**An antibody Fv against the transcription antitermination protein NusB from a Rhodospirillaceae bacterium**

The target is NusB; its sequence here may be one domain of the protein: MTQQNEKATGGSFAAKRLTRLVAVQALYQASYDEEDLGTILKRCLSESDAILNDEESGGERIGEKPDAQLLSQITQGVTQHRAALEEILAGALSEKFSAGRMEILLKTILLAGVFELHHHAEIPAGVIISDYVDVTHAFFNTKEPGLVNAVLDRLAKALRS

The starting Fv, with heavy chain (HC) and light chain (LC) each numbered sequentially: VH: EVQLVESGGGLVKPGGSLKLSCAASGFGNFLTLISWVRQTPEKRLEWVATIMLLIDNKYYPDSVKGRFTISRDNAKNSLYLQMSSLRSEDTAMYYCARLLLLGGGNYFFYYWGQGTSVTVSS VL: EIVLTQSPALMAASPGEKVTITCSVSLSVDRLRLFWYQQKSETSPKPWIYGTSNLASGVPVRFSGSGSGTSYSLTISSMEAEDAATYYCQQGTVDTYTFGGGTKLEIK

Folding the sequences together gives this model.
């Protein structure tokens, strides 16, 4: 994979990675919460801003704000196309996900990745895959980042050919 | 504002148990990891436990795995470190710290409490 | 297991002197996951440098960080008395965090 270190410290690219992380956590919470998705998104944005903006403790903002448009596109898009995305993902996997929180989170990462590969054709597949592998590292450190990379790479070849 | 206040330290004999508390407020479950980090008398910093609040995942180094358990009580905004089978090498100042997420997997020990002292000796 | 080895363990510097503290990592790590902390006597560690080279809030610009792979450093361009402290490097992922042994920096 092409080195993306300069993008992780740069403006809009770092914002896109954070946005994808926020989207995944919001979609995960929506799996367990009876609250409206809009309410969940507002809470996730508020909490992510508080984590990154340390003004109350005398600090400065570390990193960039999430891209609200991209966040809405991913979360609403995954929700709207869920059945189709699950079918695409199931075809790429030999095993079903369990009801465990860790398995549901991993599935959510994959669904968001598949959605963008399919619906955000203007974004290079390598960028999407790299960002969701990075998001996976926020939660997992063993086999899951490699699994996400392999599954999304396989699906990119199928969806973008 | 983020607040982290440790308590529950003290003197305990080898083989004993002790439960540390961290009163933790000013944040929700989203993007939140909280850790216990100890500093030995030799001034070495050692990570001891981490809990990811969103999915309740818990992580430990091999040195304490099976002996220490991190947990939380959402009703009390408190985190705990239950320590058992204590050894002399567990003697340290124990800090509660909240990690700041800077990107995927980039967790920075940004907020630290004042620490609570644990001494394990005969 | 990843081991961080700091060098030197102890040093002293005169005011105005350039100081360099090194952190050697047993396996190559992502430079975005390499951090530094400053600790003064009787206080908890303070965030100092994140992602190898970015200064935490309130850190004087005379501090800088650099490195990649297995070799990282913290540099003070011109030593000041208030910089006397112990400095720790740290790396980690979501499930494993490792600190260096520390470098105690004293003022001459």
């Amino acid at each position: 994979m092409t080195q993306q270190n300069e993008k992780a410290t740069g403006g809009s690219f770092a914002a896109k990675r954070l946005t994808r992380l926020v989207a995944v956590q919001a979609l995960y919470q929506a799996s367990y919460d009876e609250e409206d998705l809009g309410t969940i998104l507002k809470r996730c944005l508020s909490e992510s801003d508080a984590i990154l903006n340390d003004e109350e403790s005398g600090g400065e903002r570390i990193g960039e704000k999430p891209d609200a448009q991209l966040l809405s596109q991913i979360t609403q898009g995954v929700t709207q196309h869920r059945a189709a995305l699950e079918e695409i993902l199931a075809g790429a996997l030999s095993e079903k996900f369990s009801a465990g929180r860790m398995e549901i989170l991993l599935k959510t990462i994959l669904l968001a990745g598949v959605f963008e590969l399919h619906h955000h054709a203007e974004i290079p597949a390598g960028v999407i895959i790299s960002d969701y592998v990075d998001v996976t590292h926020a939660f997992f450190n063993t086999k899951e980042p490699g699994l996400v990379n392999a599954v999304l790479d396989r699906l990119a070849k199928a969806l973008r050919s | 504002e983020v607040q982290l206040v440790e308590s529950g330290g003290g003197l305990v004999k080898p083989g004993g148990s002790l439960k540390l508390s961290c009163a933790a407020s000013g944040f929700g479950n989203f993007l939140t990891l909280i850790s216990w980090v100890r500093q030995t008398p030799e001034k070495r910093l050692e990570w001891v436990a981490t809990i990811m609040l969103l999915i309740d995942n818990k992580y430990y180094p091999d040195s304490v795995k099976g002996r220490f358990t991190i947990s939380r009580d959402n009703a009390k905004n408190s985190l705990y470190l239950q320590m058992s089978s204590l050894r002399s090498e567990d003697t340290a100042m124990y800090y509660c710290a909240r990690l700041l997420l800077l990107g995927g997997g980039n967790y920075f020990f940004y907020y630290w409490g004042q620490g609570t002292s644990v001494t394990v000796s005969s | 297991e990843i081991v961080l080895t700091q060098s030197p363990a102890l040093m002293a510097a005169s005011p105005g002197e350039k100081v360099t503290i090194t952190c050697s990592v047993s396996l190559s790590v992502d430079r975005l996951r390499l951090f530094w902390y400053q600790q003064k006597s009787e206080t908890s560690p303070k965030p100092w440098i994140y992602g190898t080279s970015n200064l935490a809030s309130g850190v004087p610009v005379r501090f800088s960080g650099s490195g990649s792979g297995t070799s990282y450093s913290l540099t003070i361009s011109s030593m000041e008395a208030e910089d006397a402290a112990t400095y720790y490097c740290q790396q980690g992922t979501v499930d494993t965090y490792t600190f260096g042994g520390g470098t105690k920096l004293e003022i001459k």

All structures and binding effects described here are computed predictions; none has been measured.

1. The first mutant carries a single swap in CDR-H2, HC Leu54Asp. It is predicted to destabilize the complex severely, so the starting design remains the reference. In the reference, Leu54 packs against NusB Gln25, Tyr28, Gln29 and Phe139. With Asp54 the model no longer places the binder reliably, so no replacement contacts can be read. A likely reason is that a charged side chain is a poor substitute for a greasy one beside Tyr28 and Phe139.

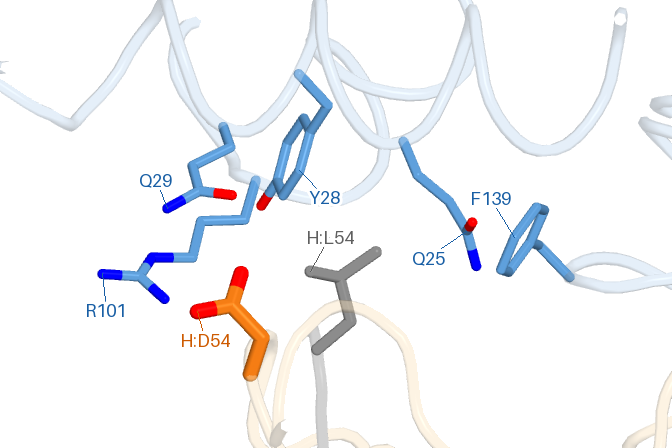
HC Leu54Asp near NusB Gln25, Tyr28, Gln29, Arg101 and Phe139, with the old side chain in gray, the new one in orange and the target's residues in blue. In every panel, a dashed line is a polar contact in that particular model; only those that persist from model to model count as bonds in the text.

2. The next mutant combines HC Gly28Tyr in CDR-H1 with HC Arg98Glu and HC Tyr107Met in CDR-H3. Predicted affinity is far lower, and the reference stands. Gly28 and Arg98 make only slight contact with NusB, at Glu47 and Ile51 respectively, whereas the side chain of Tyr107 hydrogen-bonds to the backbone of Ala138. The mutant's pose is too uncertain to show what replaces these contacts. Met107 has no hydroxyl with which to keep that bond, which may contribute, but the three swaps are not separated.

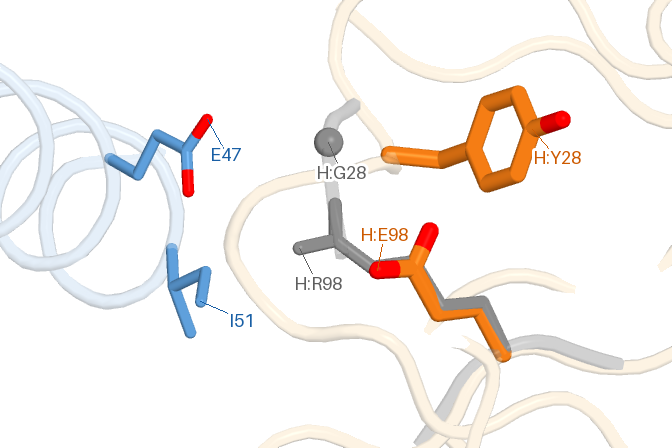
HC Gly28Tyr and HC Arg98Glu, laid onto the earlier design's pose, near NusB Glu47 and Ile51.

3. This mutant pairs HC Gly105Asp in CDR-H3 with LC Asp95Arg in CDR-L3. The pair is expected to hurt binding badly, and the reference does not change. Gly105 lightly touches NusB Asp134, His137 and Ala138, while LC Asp95 hydrogen-bonds to Asn141 and packs against it. No trustworthy arrangement emerges for either new side chain. One possible cause is repulsion between Asp105 and the like-charged Asp134, though the damage could equally come from losing LC Asp95.

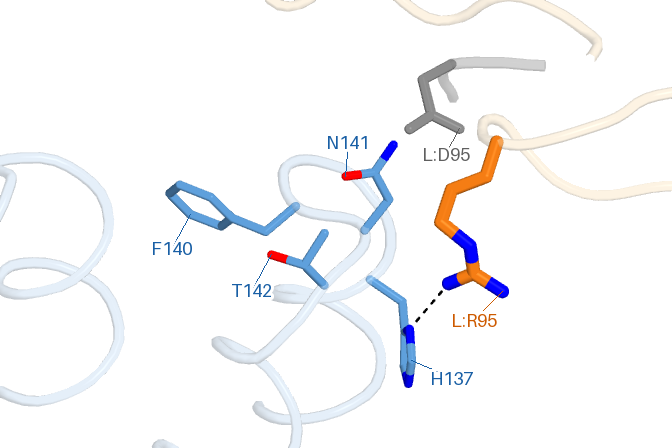
LC Asp95Arg near NusB His137, Phe140, Asn141 and Thr142.

4. Here the only swap is HC Leu101Tyr, in CDR-H3. It is predicted to stabilize the complex, and Tyr101 is carried forward in a new reference. Leu101 only grazes NusB Leu21 and Leu52; Tyr101 packs firmly on Leu21 and Ala138. Elsewhere, HC Tyr110 now packs on Ser57 and LC Val94 on Asn141, while the backbone hydrogen bond from HC Glu1 to Glu56 disappears. The larger aromatic side chain probably helps by covering more of the target's surface.

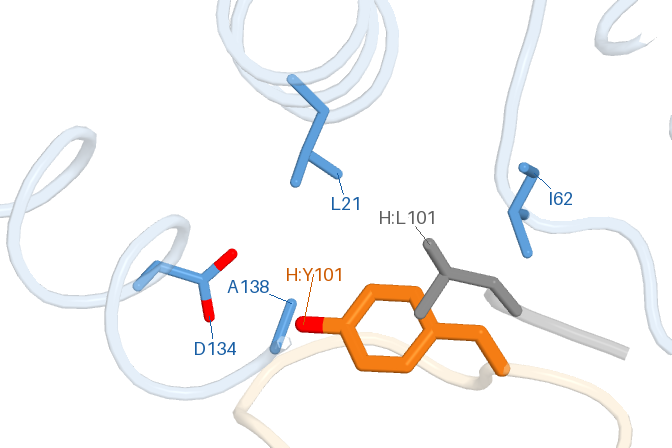
HC Leu101Tyr near NusB Leu21, Ile62, Asp134 and Ala138.

5. HC Phe30Ile, in CDR-H1, is tested alone. Predicted affinity is about the same, so Phe30 stays in the reference. Phe30 packs on NusB Leu18, Val22, Gln25, Glu47, Ser48 and Ile51, and its backbone hydrogen-bonds to Glu47. Ile30 packs on just Gln25 and Cys44. The neighboring HC Asn29 gains a backbone hydrogen bond to Gln25, while LC Val94 loses its packing on Phe139. So many lost contacts would suggest a penalty, and the contact list does not explain why none is predicted.

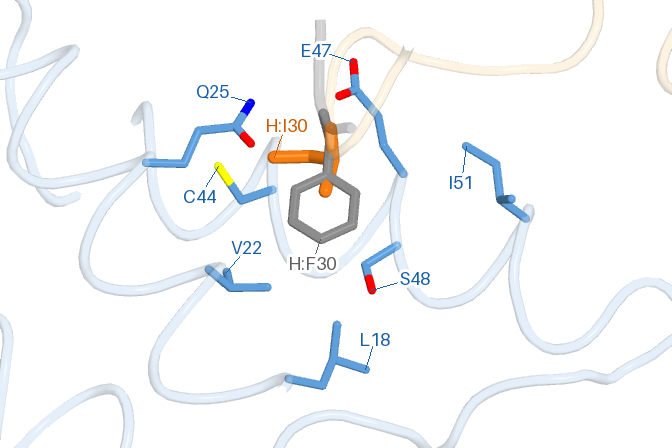
HC Phe30Ile near NusB Leu18, Val22, Gln25, Cys44, Glu47, Ser48 and Ile51.

6. The light chain takes the next swap, LC Ala56Tyr in CDR-L2. It is expected neither to help nor to hurt noticeably, and the reference is kept. Ala56 has no steady contact with the target. Tyr56 packs on NusB Ser57 and Gly58, and its side chain hydrogen-bonds to the backbone of Gly58. HC Leu31 also gains a backbone hydrogen bond to Gln25, but HC Tyr111 loses its hydrogen bond to Asp54 and LC Val94 its packing on Phe139. The gains and losses may simply cancel.

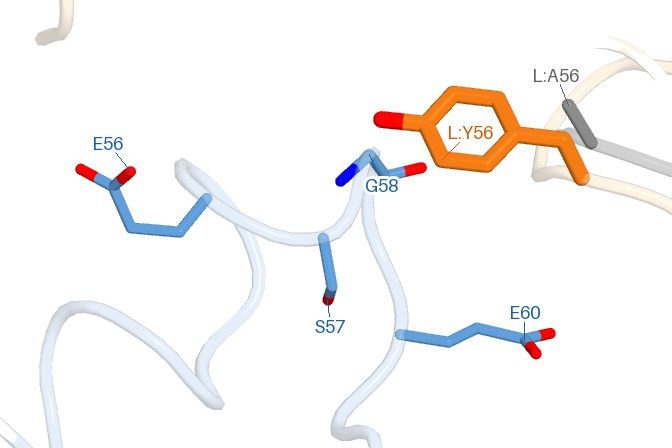
LC Ala56Tyr near NusB Glu56, Ser57, Gly58 and Glu60.

7. Two CDR-H3 swaps come together in this mutant: HC Leu102Asn and HC Gly105Leu. They are predicted to destabilize the complex strongly, leaving the reference as it was. Both positions actually gain packing: Asn102 on NusB Ile62 and Gly63, Leu105 on Asp134. The binder shifts, however. HC Phe30 trades Ile51 for Cys44, HC Leu54 leaves Phe139, and HC Gly104 loses its backbone hydrogen bond to Asp134, although LC Val94 now packs on Ala138. Leucine is much bulkier than glycine, so crowding at position 105 may drive the shift, but the pair is not separated.

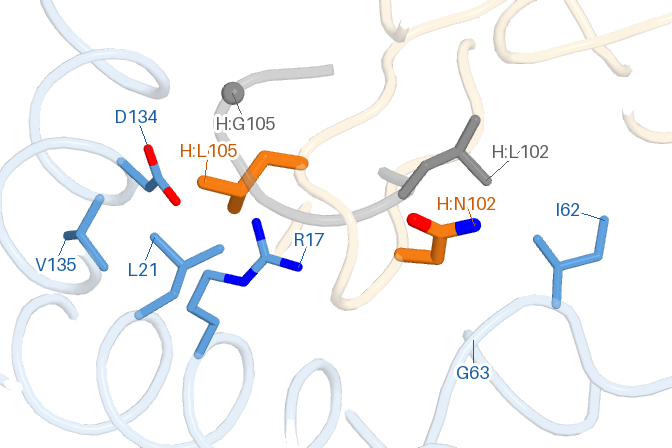
HC Leu102Asn and HC Gly105Leu, with the old binder laid onto the new pose, near NusB Arg17, Leu21, Ile62, Gly63, Asp134 and Val135.

8. This mutant joins HC Leu102Ile and HC Tyr107Ser, both in CDR-H3, with LC Ser57Thr in CDR-L2. Predicted affinity is much lower, and none of the three is kept. In the reference, HC Leu102 touches NusB Ile62 lightly, LC Ser57 does the same with Glu55 and Gly58, and the side chain of HC Tyr107 hydrogen-bonds to the backbone of Ala138. The mutant yields no dependable pose to compare. Ser107 keeps a hydroxyl but on a much shorter side chain, which may not reach Ala138; the other two swaps could still share the blame.

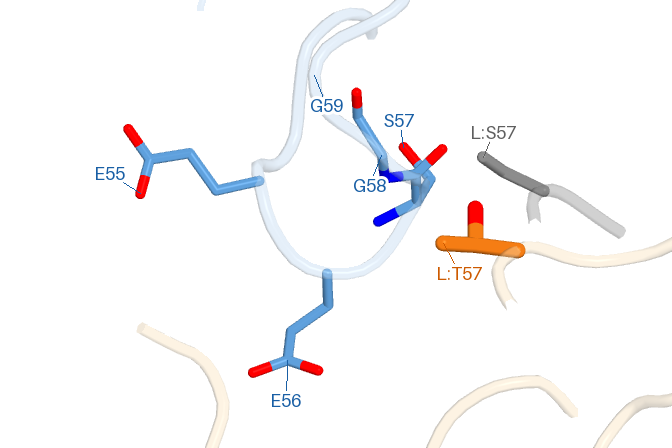
LC Ser57Thr near NusB Glu55, Glu56, Ser57, Gly58 and Gly59.

9. HC Leu31Ile, a lone swap in CDR-H1, follows. The complex is predicted to be neither stabilized nor destabilized to any real degree, and Leu31 remains in the reference. Either residue packs on NusB Leu21 and Phe139, and Ile31 adds a backbone hydrogen bond to Gln25. Leucine and isoleucine are alike in size and greasiness, which plausibly accounts for the similar result.

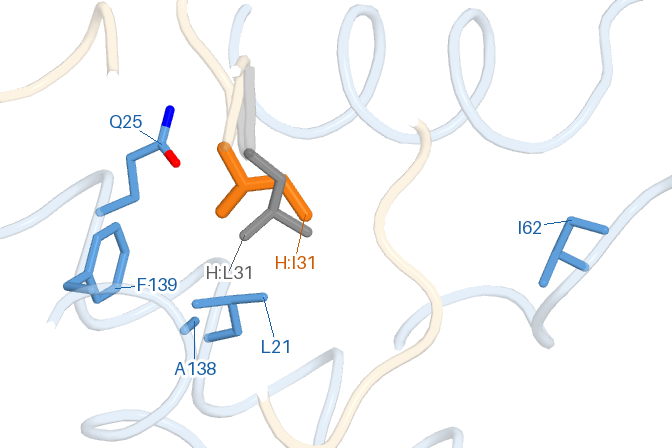
HC Leu31Ile near NusB Leu21, Gln25, Ile62, Ala138 and Phe139.

10. Three swaps are made at once: HC Asn29Lys in CDR-H1, HC Tyr110Ile in CDR-H3 and LC Ser57Ala in CDR-L2. Together they leave predicted affinity roughly level, and the reference is retained. Lys29 keeps the backbone hydrogen bond to NusB Glu47. Tyr110 packs on NusB Ser57 and hydrogen-bonds through its side chain to that residue's backbone; Ile110 gives up the bond but packs on Glu56 and Ser57. LC Ala57 packs on Glu56, where LC Ser57 only brushes Glu55 and Gly58. The added packing may make up for the missing hydrogen bond.

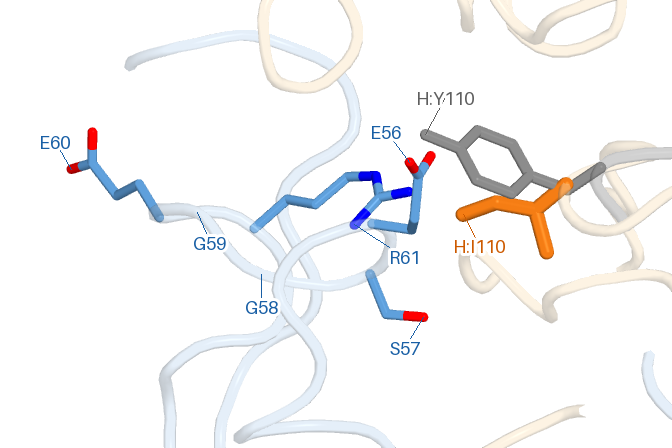
HC Tyr110Ile near NusB Glu56, Ser57, Gly58, Gly59, Glu60 and Arg61.

11. HC Tyr101Asn and HC Tyr111Phe, both in CDR-H3, form the next mutant. Little change in affinity is predicted, and both tyrosines stay in the reference. Asn101 only skims NusB Leu21 and Ala138, where Tyr101 packs. Phe111 loses the hydrogen bond and packing that Tyr111 has with Asp54, and packs on Glu56 instead. The pose also moves: HC Phe30 gives up Val22, Ser48 and Ile51 for Gln29 and Cys44, and HC Leu31 reaches Leu18. These contacts do not clearly explain the even result; the move may compensate for what is lost.

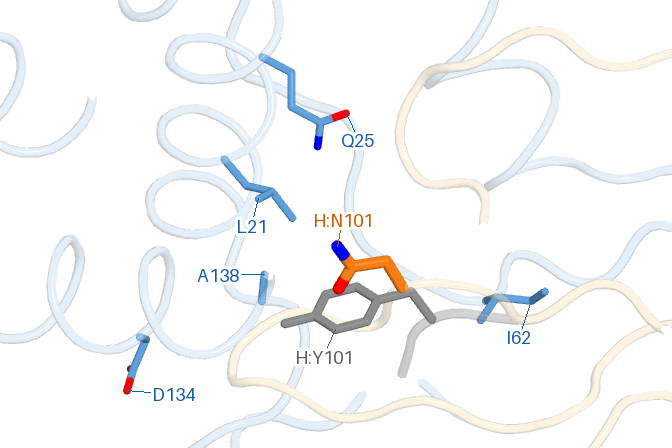
HC Tyr101Asn near NusB Leu21, Gln25, Ile62, Asp134 and Ala138.

12. Next come HC Leu100His and HC Tyr101Arg, adjacent swaps in CDR-H3. The mutant is expected to bind far less well, and the reference holds. Leu100 makes slight contact with NusB Ile51, while Tyr101 packs on Leu21 and Ala138. The modelled complex becomes too uncertain to assign contacts to His100 or Arg101. Putting a charged arginine beside nonpolar Leu21 and Ala138 may be costly, but the share owed to His100 is unknown.

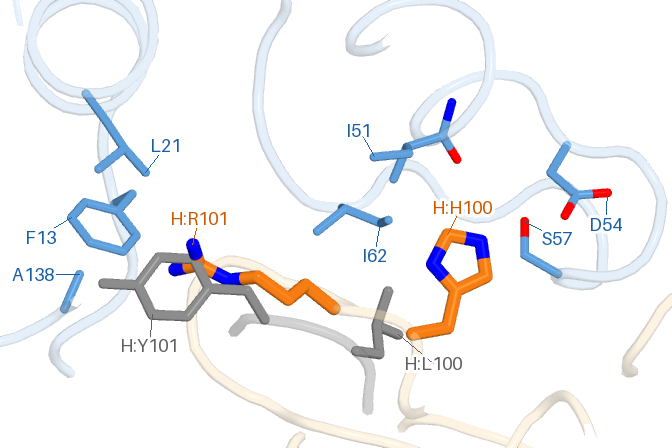
HC Leu100His and HC Tyr101Arg near NusB Phe13, Leu21, Ile51, Asp54, Ser57, Ile62 and Ala138.

13. HC Phe108Tyr and HC Tyr110Phe, again in CDR-H3, move a hydroxyl from one position to the other. Predicted affinity barely differs, so neither swap is adopted. Position 108 has no steady contact with NusB before or after. Phe110 still packs on Ser57 but loses the side-chain hydrogen bond to that residue's backbone, while HC Phe30 gains packing on Leu21. The bond at position 110 seems to contribute little, provided the packing remains.

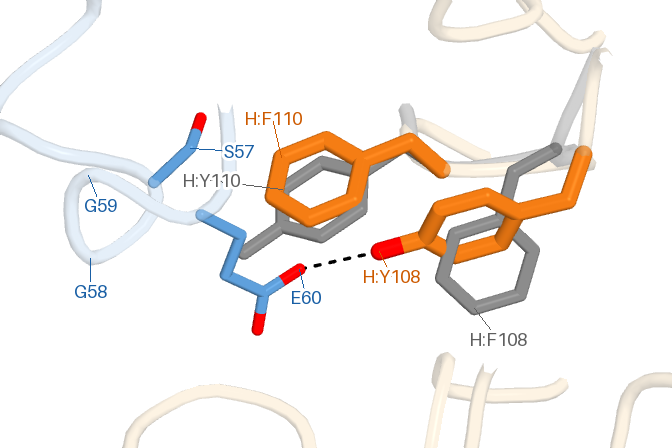
HC Phe108Tyr and HC Tyr110Phe near NusB Ser57, Gly58, Gly59 and Glu60.

14. This mutant brings together HC Leu31Trp in CDR-H1 with HC Met52Phe and HC Leu54Thr in CDR-H2. The combination is predicted to destabilize the complex, and the reference is unchanged. Trp31 extends its packing from NusB Leu21 and Phe139 to Gln25, Ile51 and Ala138 as well, and Phe52 stays on Phe139 as Met52 does. Thr54, by contrast, has only weak contact with Gln25, Tyr28 and Gln29. The pose shifts: HC Phe30 gains Cys44, HC Tyr110 leaves Ser57, and LC Val94 leaves Phe139 and Asn141. Threonine is smaller and more polar than leucine, so position 54 is a plausible weak point, though not an isolated one.

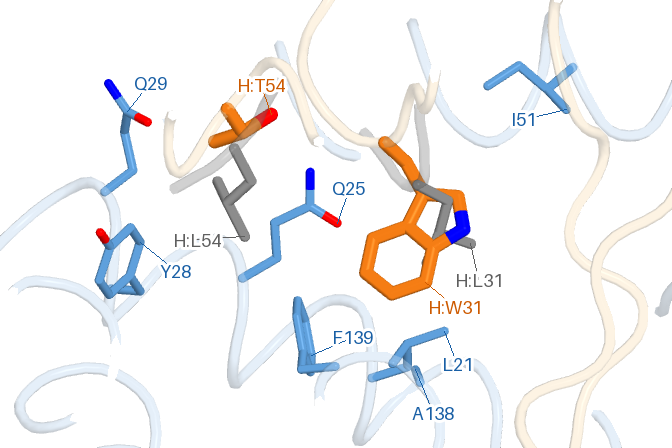
HC Leu31Trp and HC Leu54Thr near NusB Leu21, Gln25, Tyr28, Gln29, Ile51, Ala138 and Phe139.

15. HC Asn29Ser in CDR-H1 is combined with HC Leu100Tyr and HC Leu102Phe in CDR-H3. Predicted affinity is higher, and all three swaps join Tyr101 in a new reference. Ser29 keeps the backbone hydrogen bond to NusB Glu47, adds one to Gln25, and bonds through its side chain to Gln29 and Glu47. Tyr100 packs on Ile51, Leu52 and Ile62, where Leu100 barely meets Ile51; Phe102 has no steady contact. HC Leu31 gains a backbone hydrogen bond to Gln25, the side chain of HC Tyr101 bonds to the backbone of Asp134, and LC Arg31 packs on His137. Tyr100's broad aromatic side chain may help by covering nonpolar surface, but no single swap can claim the gain.

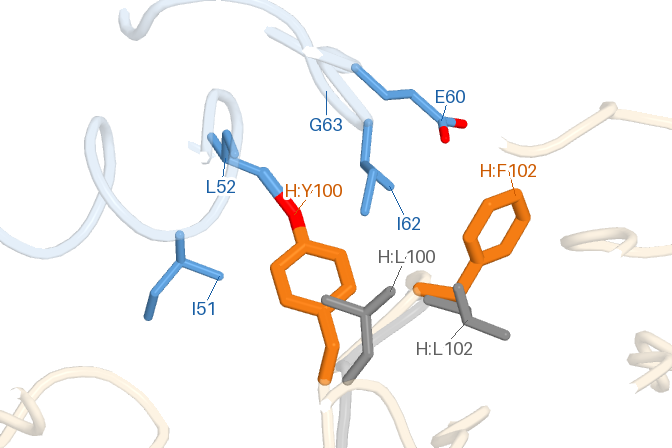
HC Leu100Tyr and HC Leu102Phe near NusB Ile51, Leu52, Glu60, Ile62 and Gly63.

16. HC Phe30Ile returns, now on the updated reference and alongside HC Met52Leu in CDR-H2. The pair is predicted to stabilize the complex, and both swaps are carried forward. Phe30 packs on NusB Leu21, Val22, Gln25, Glu47 and Ser48 and has a backbone hydrogen bond to Glu47; Ile30 packs on Leu18, Val22, Ser48 and Ile51 without that bond. Leu52 stays on Phe139, as Met52 does, and HC Tyr110 no longer packs on Ser57. Ile30 may suit its nonpolar neighbors, but the same swap alone made little difference earlier, so the gain could depend on Leu52 or on the changed background.

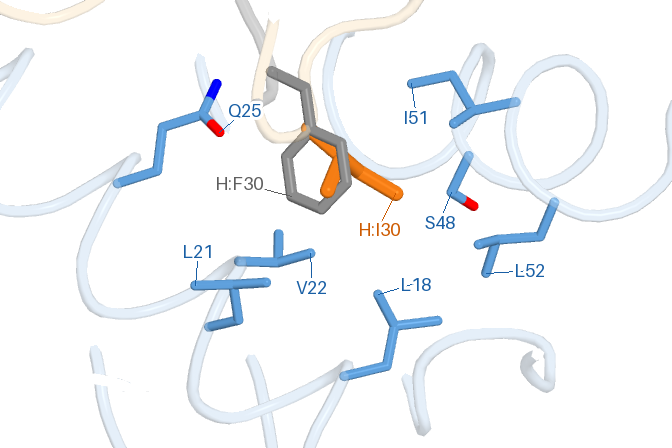
HC Phe30Ile near NusB Leu18, Leu21, Val22, Gln25, Ser48, Ile51 and Leu52.

The overall best is the mutant from trial 16, with HC Asn29Ser, Phe30Ile, Met52Leu, Leu100Tyr, Leu101Tyr and Leu102Phe. Its predicted affinity is far higher than that of the starting Fv: VH: EVQLVESGGGLVKPGGSLKLSCAASGFGSILTLISWVRQTPEKRLEWVATILLLIDNKYYPDSVKGRFTISRDNAKNSLYLQMSSLRSEDTAMYYCARLYYFGGGNYFFYYWGQGTSVTVSS VL: EIVLTQSPALMAASPGEKVTITCSVSLSVDRLRLFWYQQKSETSPKPWIYGTSNLASGVPVRFSGSGSGTSYSLTISSMEAEDAATYYCQQGTVDTYTFGGGTKLEIK

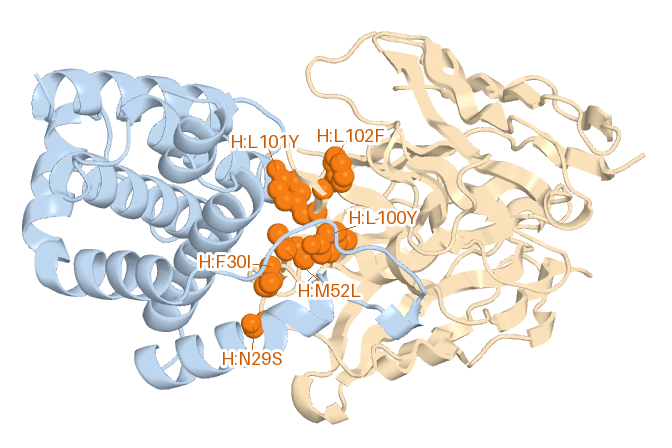
The whole final complex, with NusB in pale blue, the binder in pale orange and the side chains that differ from the start as orange spheres.

The predictions favor a binder that covers NusB's nonpolar helical surface with uncharged side chains and adds a few hydrogen bonds around it. HC position 54 calls for a greasy side chain against Gln25, Tyr28, Gln29 and Phe139: aspartate alone is strongly unfavorable, and threonine appears in a weaker combination. HC 30, 31 and 52 also suit hydrophobic residues, with leucine and isoleucine interchangeable at 31. At HC 101, tyrosine helps on its own and in the final model also hydrogen-bonds to Asp134. Asparagine is tolerated there alongside another swap, but arginine sits in a strongly unfavorable pair. Tyrosine at HC 100 is promising, though untested alone.

Some positions are best left alone until tested singly. HC Tyr107 hydrogen-bonds to the backbone of Ala138, and both mutants that replace it are predicted to fare far worse. The same is true of HC Gly105, where both aspartate and leucine appear in failing pairs. LC Asp95, which hydrogen-bonds to Asn141, was replaced only once, also in a failing pair. HC 110 and LC 56 look more permissive, while HC 102 remains unresolved. Above all, the predictions advise against placing charge on the nonpolar patch or bulk beside Asp134, the latter with less certainty.